A loop tyrosine, touched by both antibody chains, was the landmark of this site on a DUF971 domain-containing protein from Pseudomonas. The structures and binding effects described here all came from prediction, and none was measured.

Target sequence: MLASTSCTPLKVLTPRLADRLRVFNQCARTLQQMGVRLLRIEPMENSLTIEPAAGFKIVGTQPVTGYQRHPSAGSTRYVVQFQGVTLEWREPISATRPEDWAHSTVH

Starting Fv, heavy chain (HC) and light chain (LC): VH: QITLKESGPTLVKPTQTLTLTCTVSGFSLEETIVHWIRQPPGKALEWLGVIWGSGSTAYNAAFMSRLTITKDNSKNQVVLTMNNMDPVDTATYYCARANPRNFALDYWGQGTLVTVSS VL: DIQMTQSPSSLSASVGDRVTITCKASQDIKSLLAWYQQKPGKAPKLLIYDASSLETGVPDRFSGSGYGTDFTFTISSLQPEDIATYFCQQSFNRPWTFGQGTKLEIK

Folding the sequences together gives this model.
């Protein structure tokens, strides 16, 4: 039994962490076998960052849950749960540079 | 142009098995999500289940014991099979596509009314 | 199962009125809420996705807001062609569930 001495006072962390990491590693292997490139691998956050095209293909082809969109000033962050792991990707809201800004220096 | 169309029998006797076919056009079943949803006359929509591009399925637990969704990608068809029909299953049955970017049901078939009676 | 409760069940309003319909989820669904319009004998039509995003081709008099459990759908100026039943729907977790609907009629 591995006890959490610093994370929280309420739980034994290490056996549960080992199980979660096993699930995490299985998900990562499944994605790699599907040809998905892993851009960031964050086992302690239970999170994998993938490229946008792969994210949307997974949503259309694979059972996912917990789909979320988080728009921000330059991009939209997408989040899903896939095989017990958080997948996320970020798609620019606009590929267009601020062309009006480039022309604003004409003054 | 994206379309979905339900076809199958409109009258079914109690205990019989219902089979409905959703024929799709304008998108690939290998890359998209199709749902089955029903609406009893004058009542709320009820989600029945879903099939993903991979062929994986999920079902509403209330129907899970008698419901099967399958597809044939080469025929552009998604098939709903529902065993042991009862008069309470009388409803309009729809197939609908979910947009993979937001899971919203952006295209629906016209629906087919299935009446279950003696 | 996540229960979706709409209010009111029916509503009578005049052309030009501002119409507000609410939808409450029994659990936090983030922004994974859609609004549909259904006219008699027709399939539902998607109006709003992600709580507040307007579907392509939908008039901008329709709007939505909310996050978490409380959501609002608004028609800023009711038109005669807006007579329909309106539904909310959550896609956060299975089974995906719909509100019972709000029938909108002209006074």
């Amino acid at each position: 039994m591995l006890a959490s001495t610093s994370c929280t006072p309420l739980k034994v962390l290490t056996p549960r962490l080992a199980d979660r990491l096993r699930v995490f590693n299985q998900c990562a292997r499944t994605l790699q076998q599907m040809g998905v490139r892993l851009l960031r691998i964050e086992p302690m956050e239970n999170s994998l960052t993938i490229e946008p095209a792969a994210g949307f293909k997974i949503v259309g082809t694979q059972p996912v849950t917990g789909y979320q969109r988080h728009p921000s000033a330059g991009s939209t962050r997408y989040v899903v749960q896939f095989q017990g792991v958080t997948l996320e990707w970020r798609e620019p809201i606009s590929a267009t540079r601020p062309e009006d800004w480039a022309h604003s220096t004409v003054h | 142009q994206i379309t979905l169309k339900e076809s199958g029998p409109t009258l079914v006797k109690p205990t019989q098995t219902l089979t409905l076919t959703c024929t799709v056009s304008g998108f690939s079943l290998e890359e998209t999500i199709v749902h089955w949803i029903r609406q009893p006359p004058g009542k709320a929509l009820e989600w029945l289940g879903v099939i993903w591009g991979s062929g994986s399925t999920a079902y509403n637990a209330a129907f899970m014991s008698r419901l099967t969704i399958t597809k044939d990608n080469s025929k552009n068809q998604v098939v709903l099979t529902m065993n042991n029909m009862d008069p309470v299953d009388t409803a309009t049955y729809y197939c609908a596509r979910a947009n993979p970017r937001n899971f919203a049901l952006d295209y629906w078939g016209q629906g087919t009314l299935v009446t279950v009676s003696s | 199962d996540i229960q979706m409760t709409q209010s009111p069940s029916s509503l009578s309003a005049s052309v030009g009125d501002r119409v507000t319909i609410t939808c409450k989820a029994s659990q936090d669904i983030k922004s994974l809420l859609a609004w549909y319009q259904q006219k008699p004998g027709k399939a539902p039509k998607l109006l709003i996705y992600d709580a507040s995003s307007l579907e392509t081709g939908v008039p901008d008099r329709f709007s939505g807001s909310g996050y978490g459990t409380d959501f609002t759908f608004t028609i800023s100026s009711l038109q005669p062609e807006d007579i329909a039943t309106y539904f909310c729907q959550q896609s956060f977790n299975r089974p995906w569930t719909f509100g019972q609907g709000t029938k909108l009629e002209i006074k």

Numbering is sequential along each chain. In the starting model that tyrosine, target Tyr67, met CDR-H3 and CDR-L1. The heavy chain also covered the target helix carrying Phe56, Val59, Gly60 and Thr61 and the loop after it, while salt bridges reached target Arg69 and Glu91. Each design was built on and compared with the best one so far, the baseline.

With HC R101Q in the sequence, predicted affinity was lower. HC Arg101 had packed against target Phe56, paired with Glu91 and hydrogen-bonded to Tyr67 through its backbone. The variant could not be placed reliably, but glutamine is neutral, so losing the salt bridge was a plausible cost.

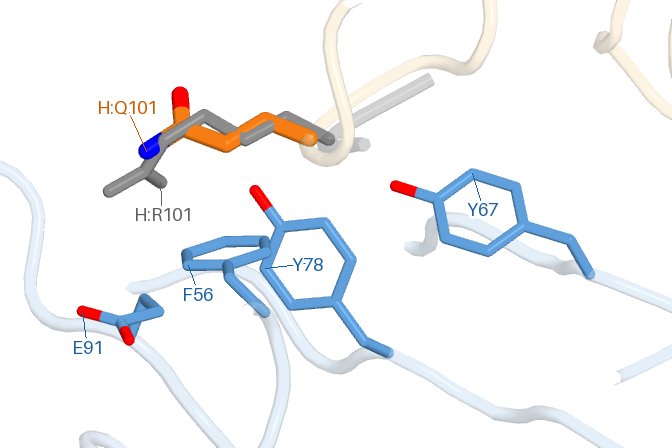
HC R101Q, with the old side chain in gray, the new in orange, and target Phe56, Tyr67, Tyr78 and Glu91 in blue. Only one of the repeated predictions is pictured each time, with dashes for its possible hydrogen bonds; only those that persist from model to model count as bonds in the text.

HC T32I, placed in the baseline, shifted computed binding unfavorably. HC Thr32 in CDR-H1 had only grazed target Gly60, and the variant gave no dependable pose. So slight a contact did not explain the loss, and threonine stayed.

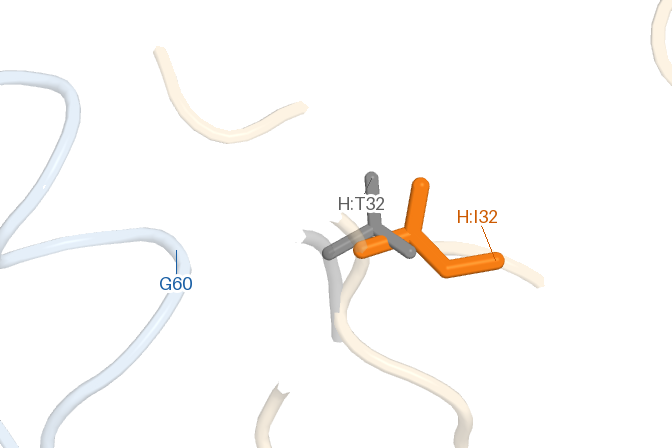
HC T32I laid onto the earlier pose, beside target Gly60.

The design with HC E31L and LC K30F was expected to bind about as well as the baseline. HC Leu31 brushed target Gly60 and Thr61 as the glutamate had, and LC Phe30 took over the lysine's packing against target Gln68. Neither charge seemed essential, but neither edit was kept.

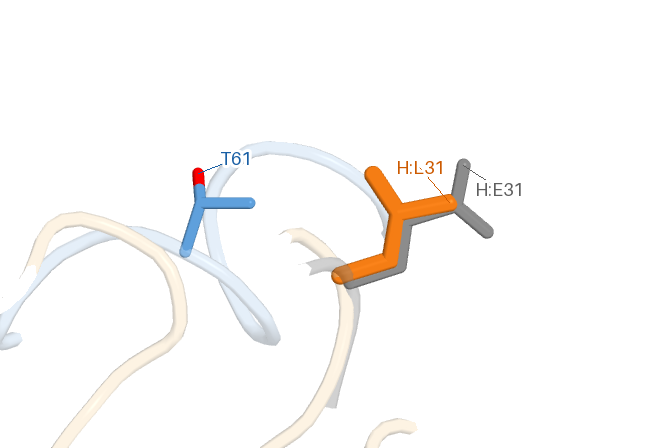
HC E31L beside target Thr61.

Once HC E31G and HC F103R were in, predicted affinity was essentially unchanged. HC position 31 remained at the fringe. HC Phe103 had lain against target Val59, Val64 and Tyr67, whereas arginine kept only Tyr67. A guanidinium group can stack on an aromatic ring, which may have offset the lost valine contacts. The baseline stood.

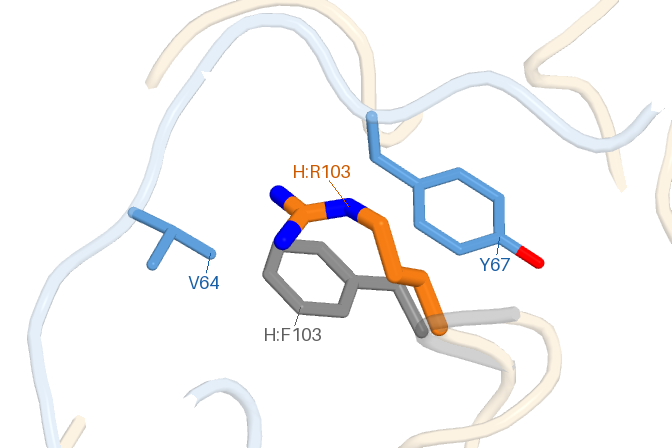
HC F103R with target Val64 and Tyr67, the old binder laid onto the new pose.

HC E30T and HC P100W together shifted modelled binding sharply for the worse. HC Glu30 had scarcely reached target Thr61, while HC Pro100 sat directly on Val59 in the target helix. No trustworthy pose emerged. I suspected that tryptophan crowded the helix or loosened a loop shaped by proline, although neither edit was tried alone.

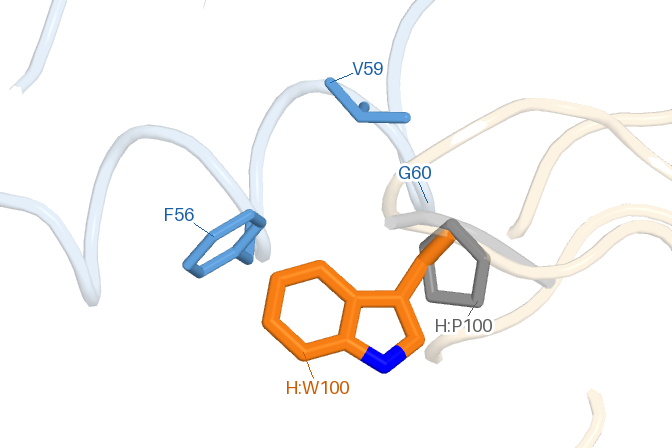
HC P100W laid onto the earlier pose, with target Phe56, Val59 and Gly60.

The HC S56K and LC F92M design was predicted to bind more tightly than the baseline. HC Lys56 kept the serine's packing on target Pro63 and added a hydrogen bond to Gln62. LC Met92 only skimmed target Gly66, giving up the phenylalanine's packing and backbone hydrogen bond there. The lysine's longer reach was the more obvious explanation, though the pair left that unproven. Both edits entered the baseline.

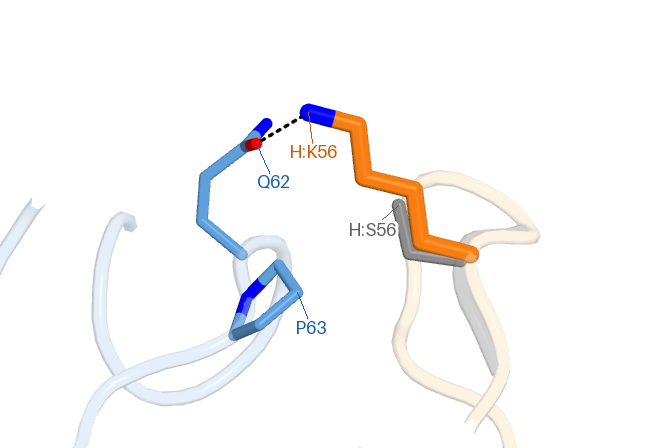
HC S56K with target Gln62 and Pro63, the old binder laid onto the new pose.

With HC W52V and LC Y49Q added, computed affinity fell. HC Trp52 had spread across target Thr61, Gln62 and Pro63 and hydrogen-bonded to the Gln62 backbone, whereas framework LC Tyr49 had hardly met target Arg69. The new pose was uncertain, but a valine side chain offers neither the indole's broad face nor its donor.

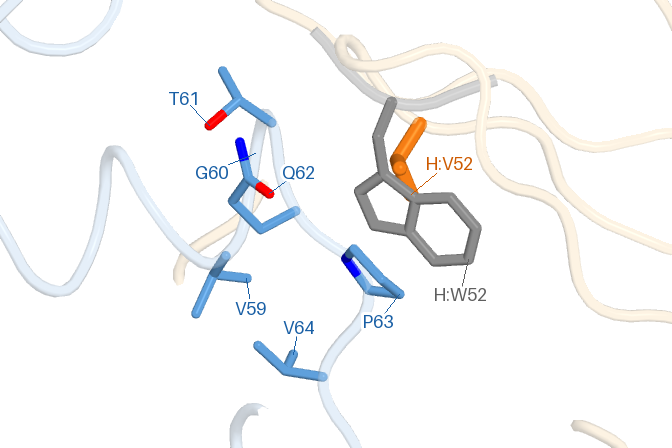
HC W52V with the target stretch from Val59 to Val64.

Placing HC W52L and LC D50T in the baseline made predicted binding far weaker. Besides removing the indole, this took away the carboxylate with which LC Asp50 had formed a salt bridge to target Arg69. The complex could not be modelled with confidence, so damage at two separate patches remained an inference.

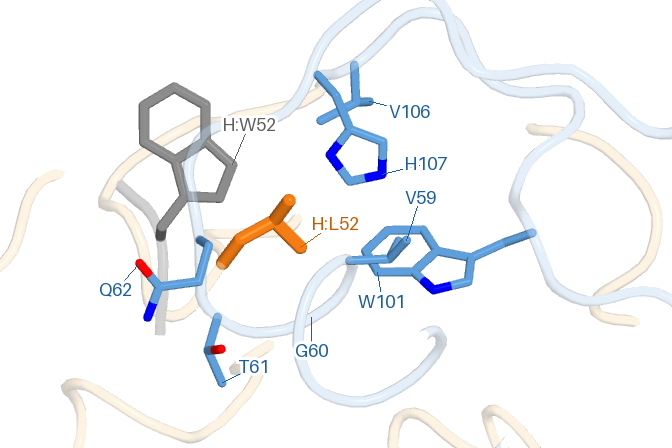
HC W52L with target Val59 to Gln62, Trp101, Val106 and His107.

The HC N102L design was expected to bind far more tightly than the baseline. HC Asn102 had made a backbone hydrogen bond to target Tyr67, and leucine merely brushed that residue, so the local contacts did not explain the gain. Elsewhere, HC Pro100 picked up packing on target Phe56, and LC Ser53 a hydrogen bond to target Arg69. Leucine may have helped CDR-H3 and its neighbors seat better. It was carried forward.

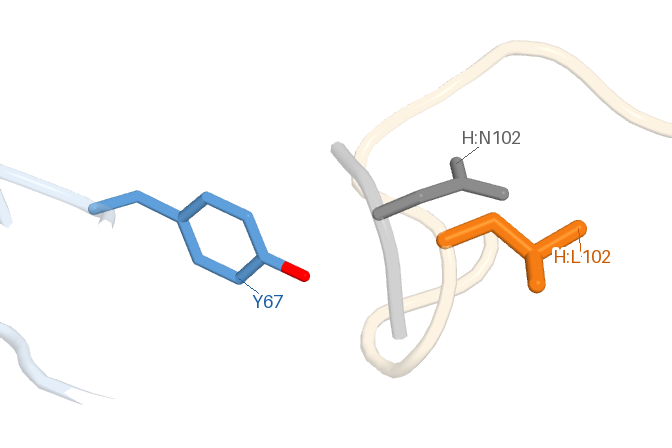
HC N102L beside target Tyr67.

Once HC G53R and HC R101G were present, predicted affinity dropped steeply. HC Gly53 had been hydrogen-bonded to target Gly60, backbone to backbone, an approach that probably left little room for arginine. The other edit removed the side chain serving target Phe56 and Glu91. Either could have hurt, and there was no reliable pose to inspect.

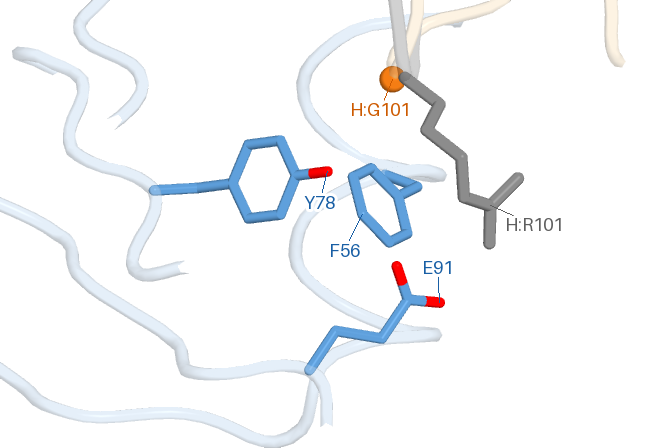
HC R101G laid onto the earlier pose, with target Phe56, Tyr78 and Glu91.

HC W52K with HC R101G moved computed binding strongly in the unfavorable direction. The model settled on no convincing arrangement. A flexible, charged lysine seemed a poor substitute for a flat ring over target Thr61 to Pro63, and glycine could not pair with target Glu91.

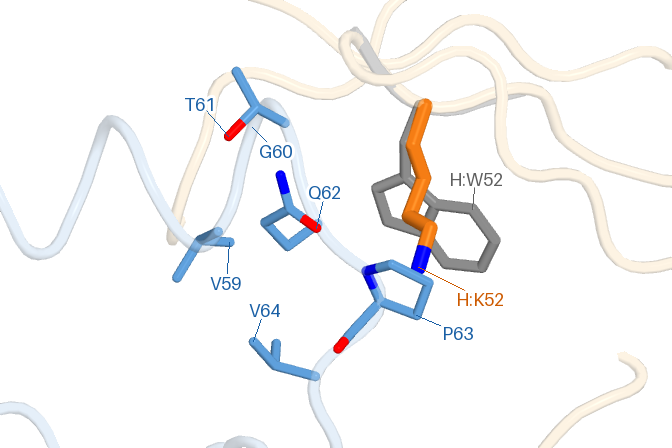
HC W52K laid onto the earlier pose, with target Val59 to Val64.

The design combining HC W52N and LC L32I was predicted to bind much less tightly than the baseline. Asparagine can donate a hydrogen bond but covers far less surface than tryptophan. LC Leu32 had rested on target Tyr67, where a beta-branched isomer might fit differently. The pose was unresolved, as was each edit's share of the loss.

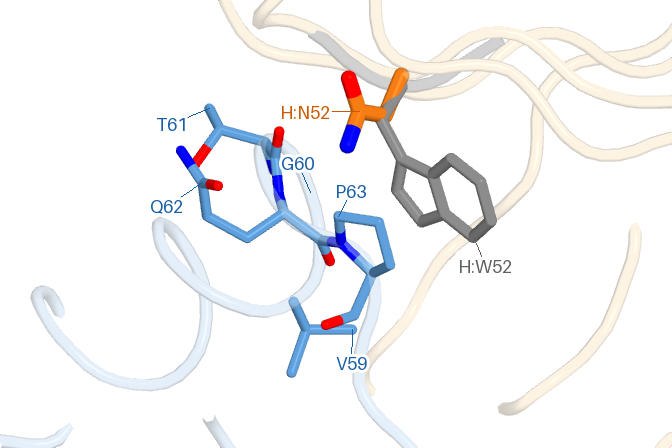
HC W52N laid onto the earlier pose, with target Val59 to Pro63.

With HC R101K in the sequence, modelled affinity stayed about level. Lysine reproduced the packing on target Phe56, the backbone hydrogen bond to Tyr67 and the salt bridge with Glu91. Set beside the glutamine result, this suggested that a long, positive side chain mattered more than the guanidinium itself. Arginine was retained.

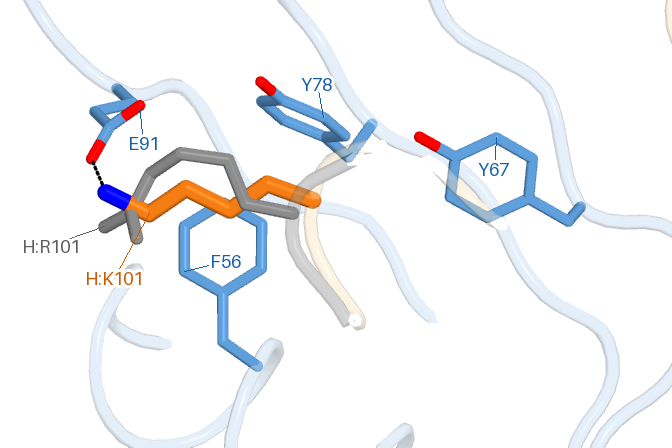
HC R101K with target Phe56, Tyr67, Tyr78 and Glu91.

HC I33A and HC A98L, placed in the baseline, shifted predicted binding favorably. HC Ile33 had packed on target Gly60, and alanine instead made a main-chain hydrogen bond to that glycine's backbone. HC Leu98 just reached target Val59, where alanine had made no lasting contact. Trimming one side chain may have let CDR-H1 approach the helix while enlarging the other filled nearby space. They were tested only as a pair, and both were kept.

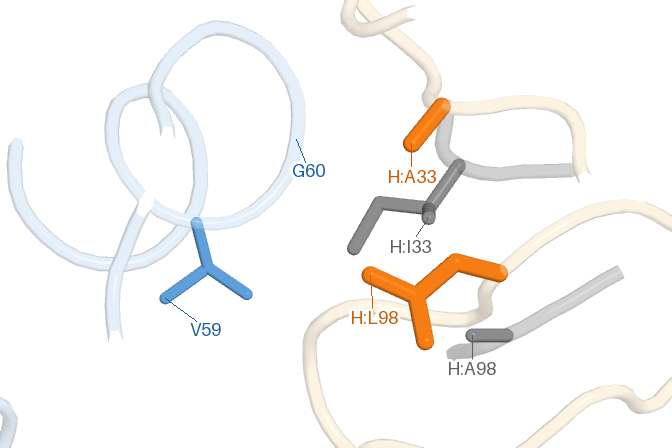
HC I33A and HC A98L with target Val59 and Gly60.

The HC G53Q design was expected to bind less tightly than the baseline. Glutamine packed on target Thr61 but lost the glycine's backbone bond to Gly60. HC Ser54 also lost its hydrogen bonds to target Thr61, and HC Lys56 its bond to target Gln62. New packing of HC Pro100 on target Gly60 did not compensate. A side chain here apparently pushed CDR-H2 out of register.

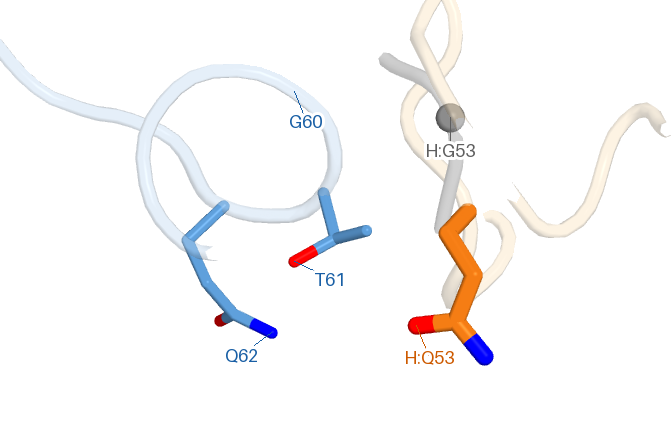
HC G53Q with target Gly60, Thr61 and Gln62.

After HC E30D and LC E55Q went in, computed affinity was much the same. HC Asp30 grazed target Thr61 as the glutamate had, and LC position 55 made no persistent target contact with either residue. These were mild changes at or beyond the rim, and they were not kept.

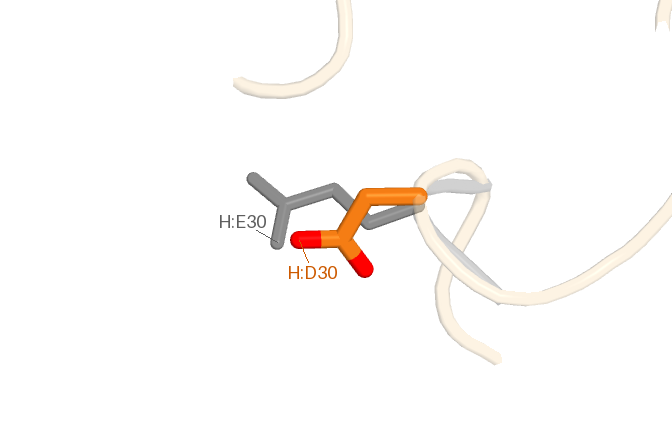
HC E30D, with no target residue close enough to be drawn.

HC R101S with HC F103D shifted predicted binding unfavorably. HC Ser101 still met target Phe56 and kept the backbone bond to Tyr67, but the Glu91 salt bridge was gone. HC Asp103 held on to target Tyr67 and lost Val59, and the pose moved. Removing a charge pair and putting a carboxylate on a largely nonpolar patch could both have contributed.

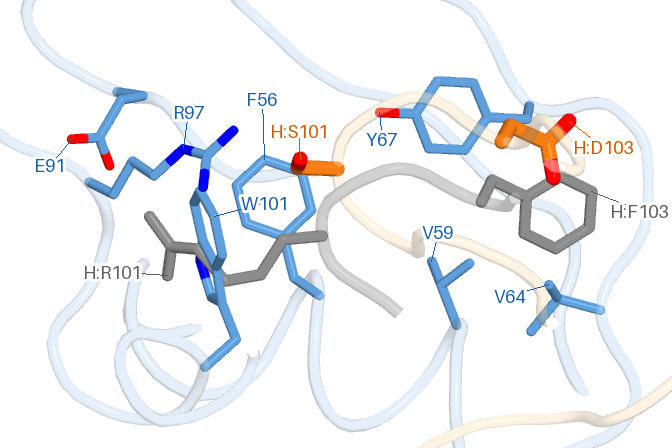
HC R101S and HC F103D with target residues including Phe56, Val59, Val64, Tyr67 and Glu91.

The best design overall carried HC I33A, S56K, A98L and N102L, together with LC F92M. It was predicted to bind far better than the start, and its interface was modelled with confidence.

Final sequence: VH: QITLKESGPTLVKPTQTLTLTCTVSGFSLEETAVHWIRQPPGKALEWLGVIWGSGKTAYNAAFMSRLTITKDNSKNQVVLTMNNMDPVDTATYYCARLNPRLFALDYWGQGTLVTVSS VL: DIQMTQSPSSLSASVGDRVTITCKASQDIKSLLAWYQQKPGKAPKLLIYDASSLETGVPDRFSGSGYGTDFTFTISSLQPEDIATYFCQQSMNRPWTFGQGTKLEIK

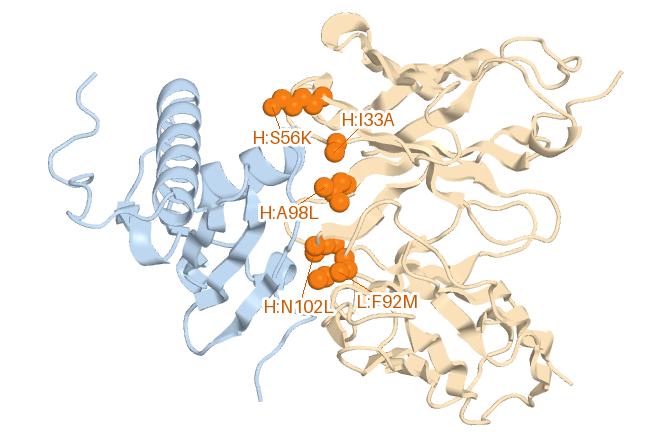
The whole final complex, with the target in pale blue, the binder in pale orange and the side chains that differ from the start as orange spheres.

Taken together, the predictions favored a binder that brought its backbone close to target Gly60 and Thr61. Small residues made those hydrogen bonds: HC Ala33, which arrived with Leu98, and HC Gly53 and Ser54. Next to them, the target stretch from Thr61 to Pro63 suited tryptophan at HC 52 and accepted a long donor, lysine, at HC 56. Every design lacking that tryptophan fared worse, although each carried a second edit.

In CDR-H3, the models favored proline at HC 100 against target Phe56 and Val59, arginine or lysine at HC 101 to reach target Glu91, and leucine over asparagine at HC 102, apparently for indirect reasons. HC Phe103 and LC Leu32 supplied the packing on target Tyr67, with arginine tolerated at HC 103 in one paired design. The edits tried at HC 30 and 31 and LC 30 and 55 brought no predicted gain. The predictions argued against added bulk at HC 53, isoleucine at HC 32 and loss of the positive charge at HC 101, and, on the weaker evidence of paired edits, against replacing HC Trp52, putting a large aromatic at HC 100 or placing an acid at HC 103.